Researcher: The target is immunity protein 50 of a polymorphic toxin system from Frondihabitans: MNVTAFLADSAETVNGKIYAMGIGWDLLVSPTFPFAFPRVALGVMIHVEWTETDVDHELRVHLETEDGVVIPMTQPDPREPEQRVTAEWGTTFRVGRPPALSPGSEQIVPFSLNVNDLTFPAPGGYSWVIVIDGEVEARLPLKVAVAPQPA

The starting binder is a nanobody: QVQLQESGGGLVQAGDSLRLSCAASGRIVSIFFMGWFRQAPGKEREFVAASASTEFYADSVKGRFTISRNNAKNTVYLQMNSLKPEDTAVYYCVALVVEDDDEDDTKEMSLYWGQGTQVTVSS

Here is the predicted structure of the unmutated complex.
Amino acid sequence: MNVTAFLADSAETVNGKIYAMGIGWDLLVSPTFPFAFPRVALGVMIHVEWTETDVDHELRVHLETEDGVVIPMTQPDPREPEQRVTAEWGTTFRVGRPPALSPGSEQIVPFSLNVNDLTFPAPGGYSWVIVIDGEVEARLPLKVAVAPQPA
Amino acid sequence: QVQLQESGGGLVQAGDSLRLSCAASGRIVSIFFMGWFRQAPGKEREFVAASASTEFYADSVKGRFTISRNNAKNTVYLQMNSLKPEDTAVYYCVALVVEDDDEDDTKEMSLYWGQGTQVTVSS
């Protein structure tokens, strides 16, 4: 499967379409760490080929550091430190073969994800990893840097 | 393996001040938060304060206790002013860290607790 994906300020999927705002960035800056950013959104378009129709597929998304450390998608709450946090987002999908499509046709399945108050514990390189049926199909780089300080 | 070492507890009179310290040591990649809980005899452990992306305080200590952190030393401090007898408890350090585990080549968040330090405030 081929994947087209992007970062956004917000994204929602409504009636088979992604509605996204604030696309075209891959850099965040902060003067201090740990850093909680209000919202990171992803848009994901999966191109399903004819031979991949009528079968269940699994989509998983997670955030890693450049060293492969998985960053939780829910903000850890220090007042409830034993509360479990979510490390990945996942869903299943399936497309059929509509009579209007000829054999060999591709179909697009859109997904969107919004992550609020995402905590970056340190500056560095991060990567959003998109996994379909256990295979990494795309990576979205995200740089998080220390904000310049005045002299 | 990460260890948390508390210090600074003791016996004081009401109105006095104490400063608690907690140093985290071990194979630490990064720290999401460090903070303090306390447990008085016969009571459940309760939140006191934490340093994360911002500072958090229990209502009972706001204005009297101040949390601060030295990231270079992986150390958190709790300045406790205007101490009251009801502040008497064992104070536990807590930290949520990303650690480097040699065995699995897997890095994940782990929660650690200190062994506790006794604070006793007499009338």
């Amino acid at each position: 499967m081929n994947v087209t994906a992007f970062l956004a300020d917000s994204a929602e999927t409504v009636n088979g379409k992604i509605y996204a705002m604030g696309i075209g960035w891959d850099l965040l800056v902060s003067p201090t760490f740990p850093f909680a950013f209000p919202r990171v959104a992803l848009g994901v378009m999966i191109h399903v080929e004819w031979t991949e129709t009528d079968v269940d597929h699994e989509l998983r998304v997670h955030l890693e550091t450049e060293d492969g450390v998985v960053i939780p998608m829910t903000q850890p709450d220090p007042r409830e430190p034993e509360q479990r946090v979510t490390a990945e987002w996942g869903t299943t999908f399936r497309v059929g073969r509509p009579p209007a499509l000829s054999p060999g046709s591709e179909q697009i399945v859109p997904f969107s994800l919004n992550v609020n108050d995402l905590t970056f514990p340190a500056p560095g390189g991060y990567s959003w990893v998109i996994v379909i049926d256990g295979e990494v199909e795309a990576r979205l780089p995200l740089k998080v840097a220390v904000a310049p300080q005045p002299a | 393996q990460v260890q948390l070492q508390e210090s600074g507890g003791g016996l004081v009179q009401a109105g006095d001040s104490l400063r608690l310290s907690c140093a985290a040591s071990g194979r630490i990649v990064s720290i999401f938060f460090m903070g303090w809980f306390r447990q008085a005899p016969g009571k459940e452990r309760e939140f006191v304060a934490a340093s994360a992306s911002t500072e958090f305080y229990a209502d009972s200590v706001k204005g009297r206790f101040t949390i601060s952190r030295n990231n270079a030393k992986n150390t958190v401090y709790l300045q406790m002013n205007s101490l009251k007898p009801e502040d008497t408890a064992v104070y536990y350090c807590v930290a949520l860290v990303v650690e480097d585990d040699d065995e699995d080549d897997t890095k994940e968040m782990s929660l650690y607790w200190g062994q506790g330090t006794q604070v006793t405030v007499s009338s």

Where do they meet?

Modeller: Mostly on proline-rich target loops. With each chain numbered sequentially, binder F32 lies against target I71, P72, P76, T119 and P121, and binder F33 against target P76, P78 and P81. Framework, CDR2 and CDR3 residues also gather around the target's P78, R79 and P81. All structures and outcomes here are computed, not measured.

Researcher: Each variant is compared with the parent sequence, the best design so far. What does F32Y in CDR1 do?

Modeller: Computed binding goes down sharply, and no reliable pose emerges. Tyrosine adds only a hydroxyl, so the largely nonpolar patch around target I71, P72 and P121 may lack room or a partner for it.

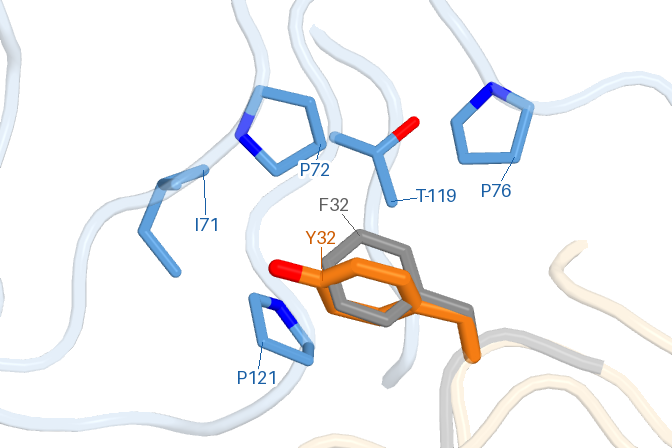
F32Y overlaid on the parent pose near target I71, P72, P76, T119 and P121, with the old side chain gray, the new orange and target residues blue. These views use one predicted model apiece and draw its polar contacts as dashes; only those that persist from model to model count as bonds in the text.

Researcher: And L96E in CDR3?

Modeller: It is predicted to bind worse. Leucine rests on target P76, whereas glutamate loses that contact and only grazes target P81. A carboxylate is probably a poor match for these proline rings.

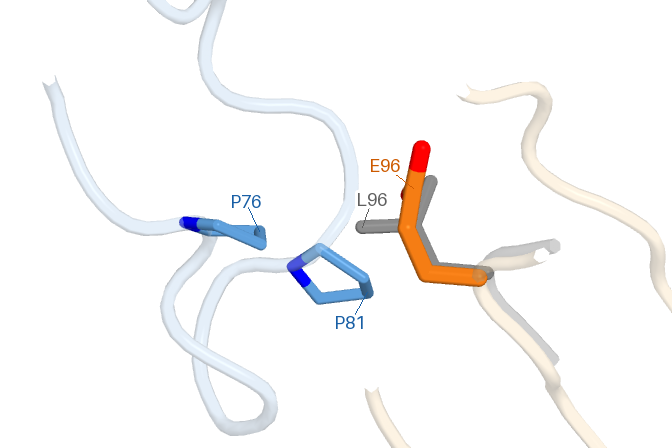
L96E with target P76 and P81.

Researcher: What about F33L+A52S, in CDR1 and CDR2?

Modeller: The modelled interaction gets much weaker. Binder F33 normally covers target P76, P78 and P81, while A52 just brushes target P34 and P78. The variant has no dependable pose, and this pair alone cannot separate the swaps.

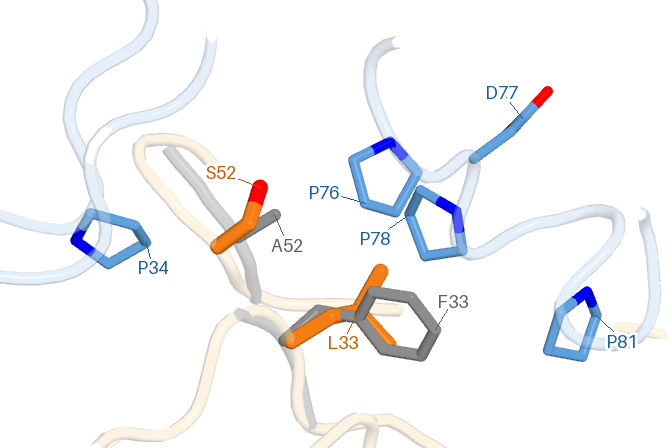
F33L+A52S overlaid on the parent pose, with target P34, P76, P78 and P81.

Researcher: How does L111Y in CDR3 fare?

Modeller: It is expected to be a weaker binder. Tyrosine keeps leucine's contact with target P81 but trades E82 for V85, and the pose shifts. Binder S53, L96 and V98 gain contacts, but S30 and F32 lose target P121, and F32 also loses target T119. The bigger ring may push CDR1 out of place.

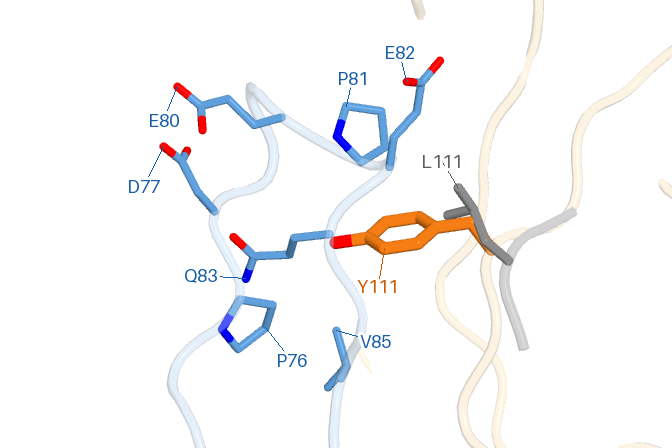
L111Y with the old binder overlaid on the new pose, near target P81, E82 and V85.

Researcher: And F33I+L111K?

Modeller: Computed binding falls steeply, leaving no trustworthy pose. The binder loses an aromatic ring and gains a charge, both at positions touching target P81. Lysine might seem suited to nearby target E82, but its own effect is unresolved.

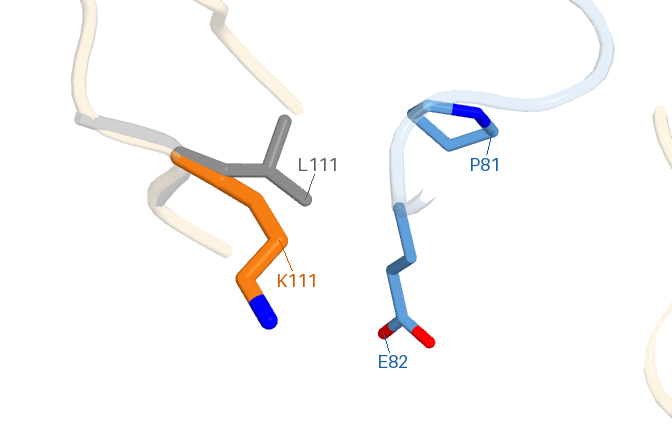
L111K overlaid on the parent pose, with target P81 and E82.

Researcher: What of F56L+L111M, in CDR2 and CDR3?

Modeller: This variant is predicted to bind far worse and cannot be placed reliably. In the parent sequence, F56 lies against target P78 and R79, and L111 against target P81 and E82. Both replacements are hydrophobic, which suggests that shape matters at one or both positions.

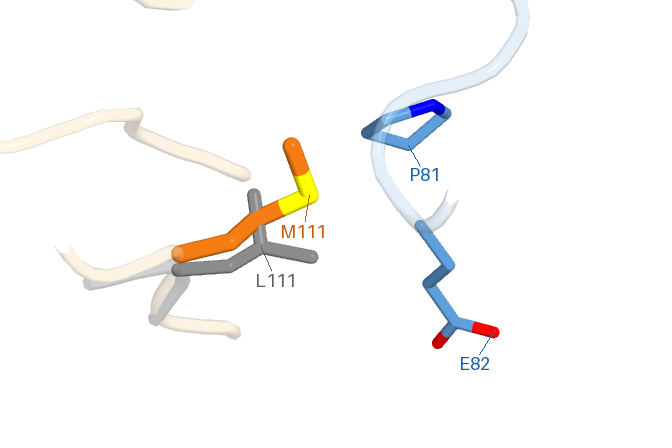
L111M overlaid on the parent pose, beside target P81 and E82.

Researcher: What happens with K107G in CDR3?

Modeller: The modelled interaction gets stronger, so G107 enters the parent sequence. Lysine leans on target V69, which glycine hardly reaches. That lost contact doesn't explain the gain, though glycine may let the loop settle more comfortably.

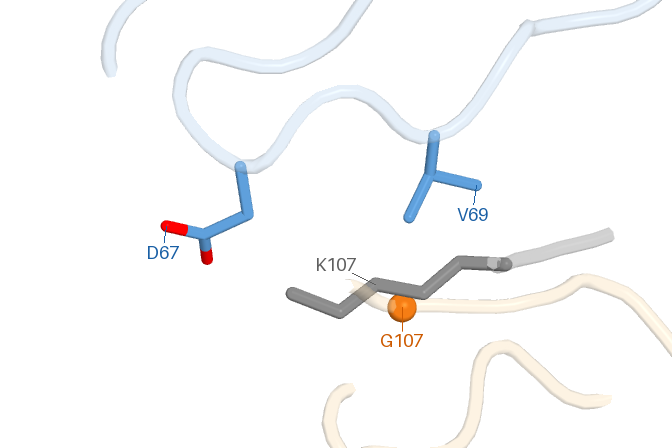
K107G with target D67 and V69.

Researcher: And S30W in CDR1?

Modeller: It is predicted to diminish binding. Tryptophan keeps serine's contact with target P121 and adds I71, but binder F32 loses its own contact there. The two rings may compete for the same surface.

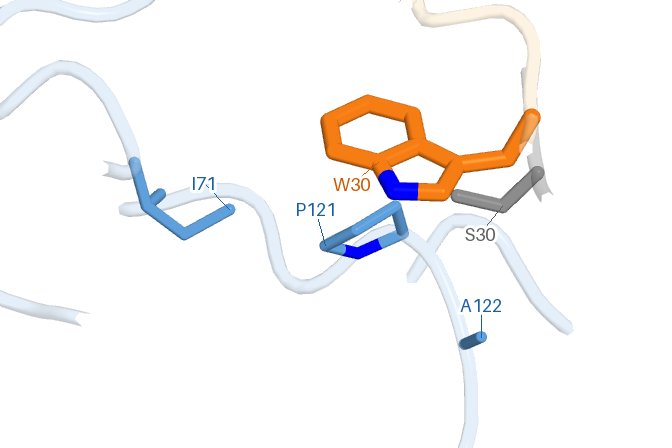
S30W with target I71, P121 and A122.

Researcher: What does F33L do alone?

Modeller: Computed binding drops a long way, with no credible pose, so this swap is damaging even without A52S. Leucine presumably cannot replace the broad aromatic face spanning target P76, P78 and P81.

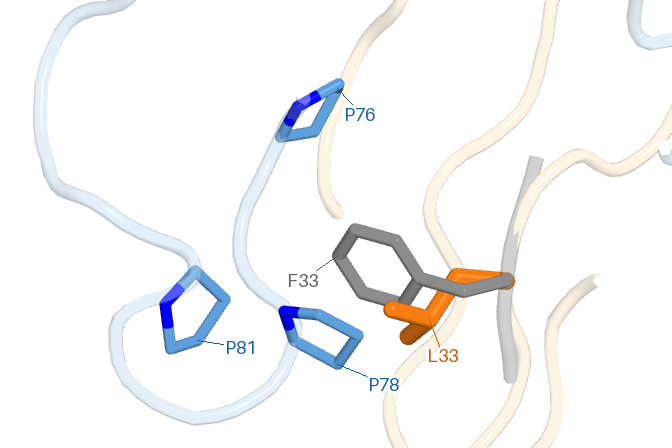
F33L overlaid on the parent pose, with target P76, P78 and P81.

Researcher: How about I31T+F56E, in CDR1 and CDR2?

Modeller: The pair is predicted to boost binding, and both swaps are kept. Binder position 31 only skims target P34 and P121, before and after. Position 56 exchanges packing against target P78 and R79 for a salt bridge to R79, although the target's like-charged D77 is close. The backbone of binder Y57 also gains a hydrogen bond to that arginine. These polar links plausibly help, but neither swap is tested alone.

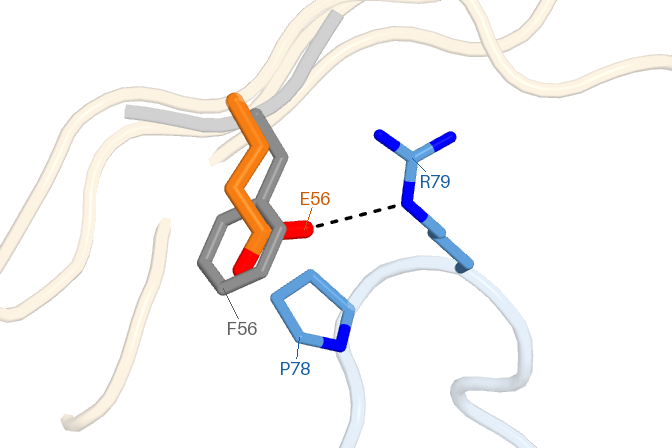
F56E with target P78 and R79.

Researcher: And V94W, at the base of CDR3?

Modeller: It is expected to be a much weaker binder, and its pose is uncertain. Valine sits against target P81, which binder F33, F37, L111 and W113 also surround. Tryptophan probably overfills that space.

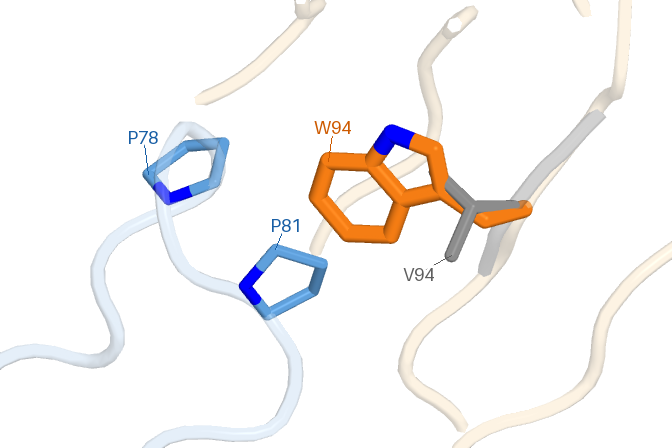
V94W overlaid on the parent pose, with target P78 and P81.

Researcher: What does S53V in CDR2 do?

Modeller: Computed binding goes up, and V53 joins the parent sequence. Serine makes only glancing contact with target P34, A36 and Q75, while valine nestles against P34, F35 and A36. Its methyl groups seem to suit this nonpolar patch, where a loop meets a strand.

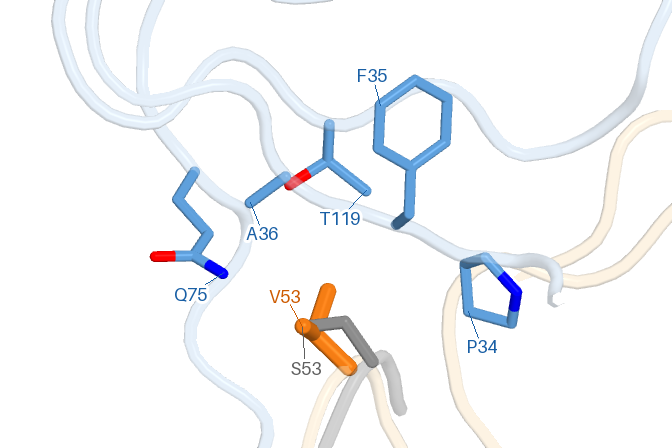
S53V with target P34, F35, A36 and Q75.

Researcher: And E56A+L111V?

Modeller: The modelled interaction becomes far weaker, with no convincing pose. Alanine cannot form the salt bridge to target R79, and valine has less reach than leucine toward target P81 and E82. Either change, or both, could be responsible.

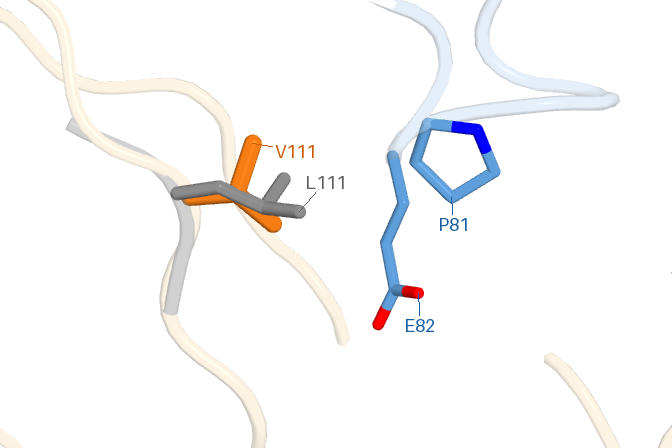
L111V overlaid on the parent pose, near target P81 and E82.

Researcher: What about F32L?

Modeller: It is predicted to bind worse. Leucine retains target P76 and P121 but gives up I71, P72 and T119. Binder V98 picks up target P121, apparently too little to make up for the ring's wider coverage.

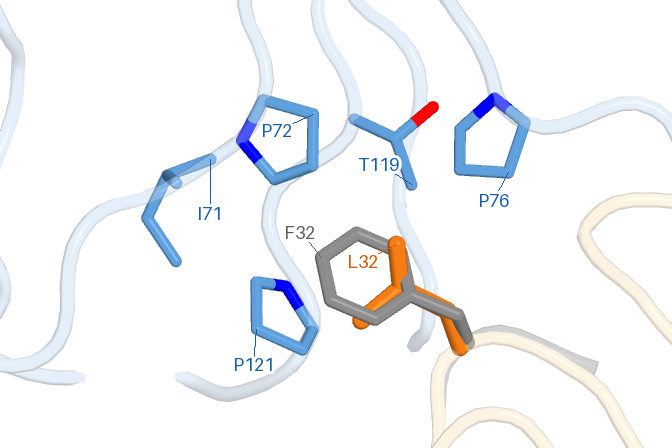
F32L with target I71, P72, P76, T119 and P121.

Researcher: How does E108F in CDR3 do?

Modeller: It is expected to be a stronger binder and becomes the parent sequence. Both side chains merely brush target V69, so the contacts offer no explanation. Removing a charge from the very acidic CDR3 might ease repulsion.

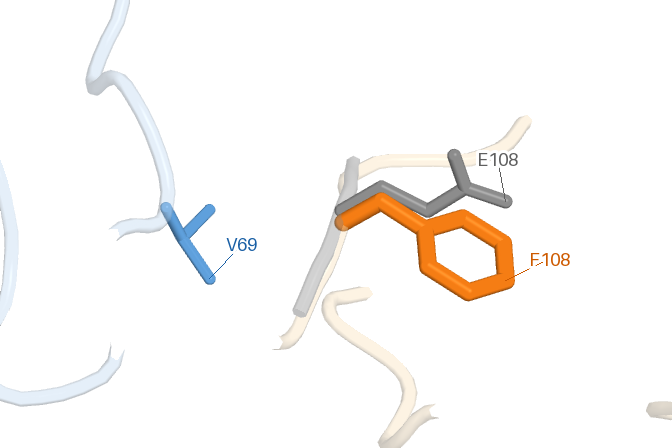
E108F with target V69.

Researcher: And S30T+V53T?

Modeller: Computed binding goes down greatly. Binder T30 keeps target P121, hydrogen-bonds to its backbone and adds contact with A122. Binder T53 keeps target P34, F35 and A36 and hydrogen-bonds to Q75. These contacts don't account for the drop. Burying a hydroxyl at position 53 may be costly, but neither swap is isolated.

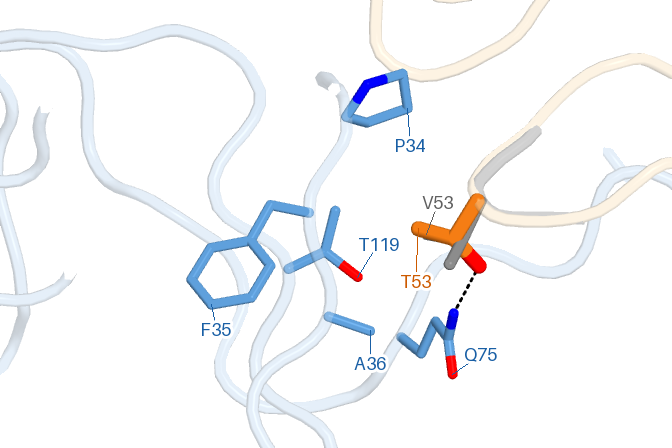
V53T with target P34, F35, A36 and Q75.

Researcher: Which design is best overall?

Modeller: The one carrying I31T+S53V+F56E+K107G+E108F, which is predicted to bind far better than the start. Its confidently modelled interface also shows a backbone-to-backbone hydrogen bond between binder G107 and target D67, and a hydrogen bond between binder W113 and target E82.

Its sequence is: QVQLQESGGGLVQAGDSLRLSCAASGRIVSTFFMGWFRQAPGKEREFVAASAVTEEYADSVKGRFTISRNNAKNTVYLQMNSLKPEDTAVYYCVALVVEDDDEDDTGFMSLYWGQGTQVTVSS

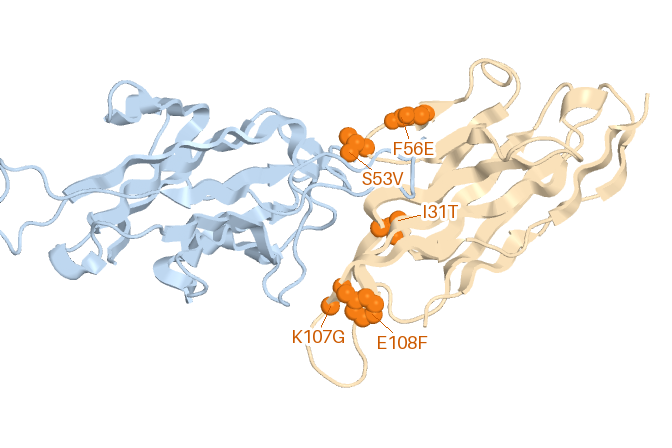
The whole final complex, with the target pale blue, the binder pale orange and side chains that differ from the start as orange spheres.

Researcher: So what does this target want from a binder?

Modeller: The predictions favor phenylalanines at binder positions 32 and 33, spread across the target's prolines, with moderately sized aliphatic residues alongside: V94 and L111 at target P81, and L96 at target P76. Framework F37, F47 and W113 complete that surface, though no variant probes them. Around it, the predictions favor valine at 53 against target P34 to A36, and glutamate at 56 facing target R79, in company with binder T31. In CDR3 they prefer G107 and F108, for less clear reasons.

They argue against leucine at 32 or 33, tyrosine at 32, a negative charge at 96 and bulky aromatics at 30, 94 or 111. They also disfavor paired threonines at 30 and 53, despite the extra hydrogen bonds.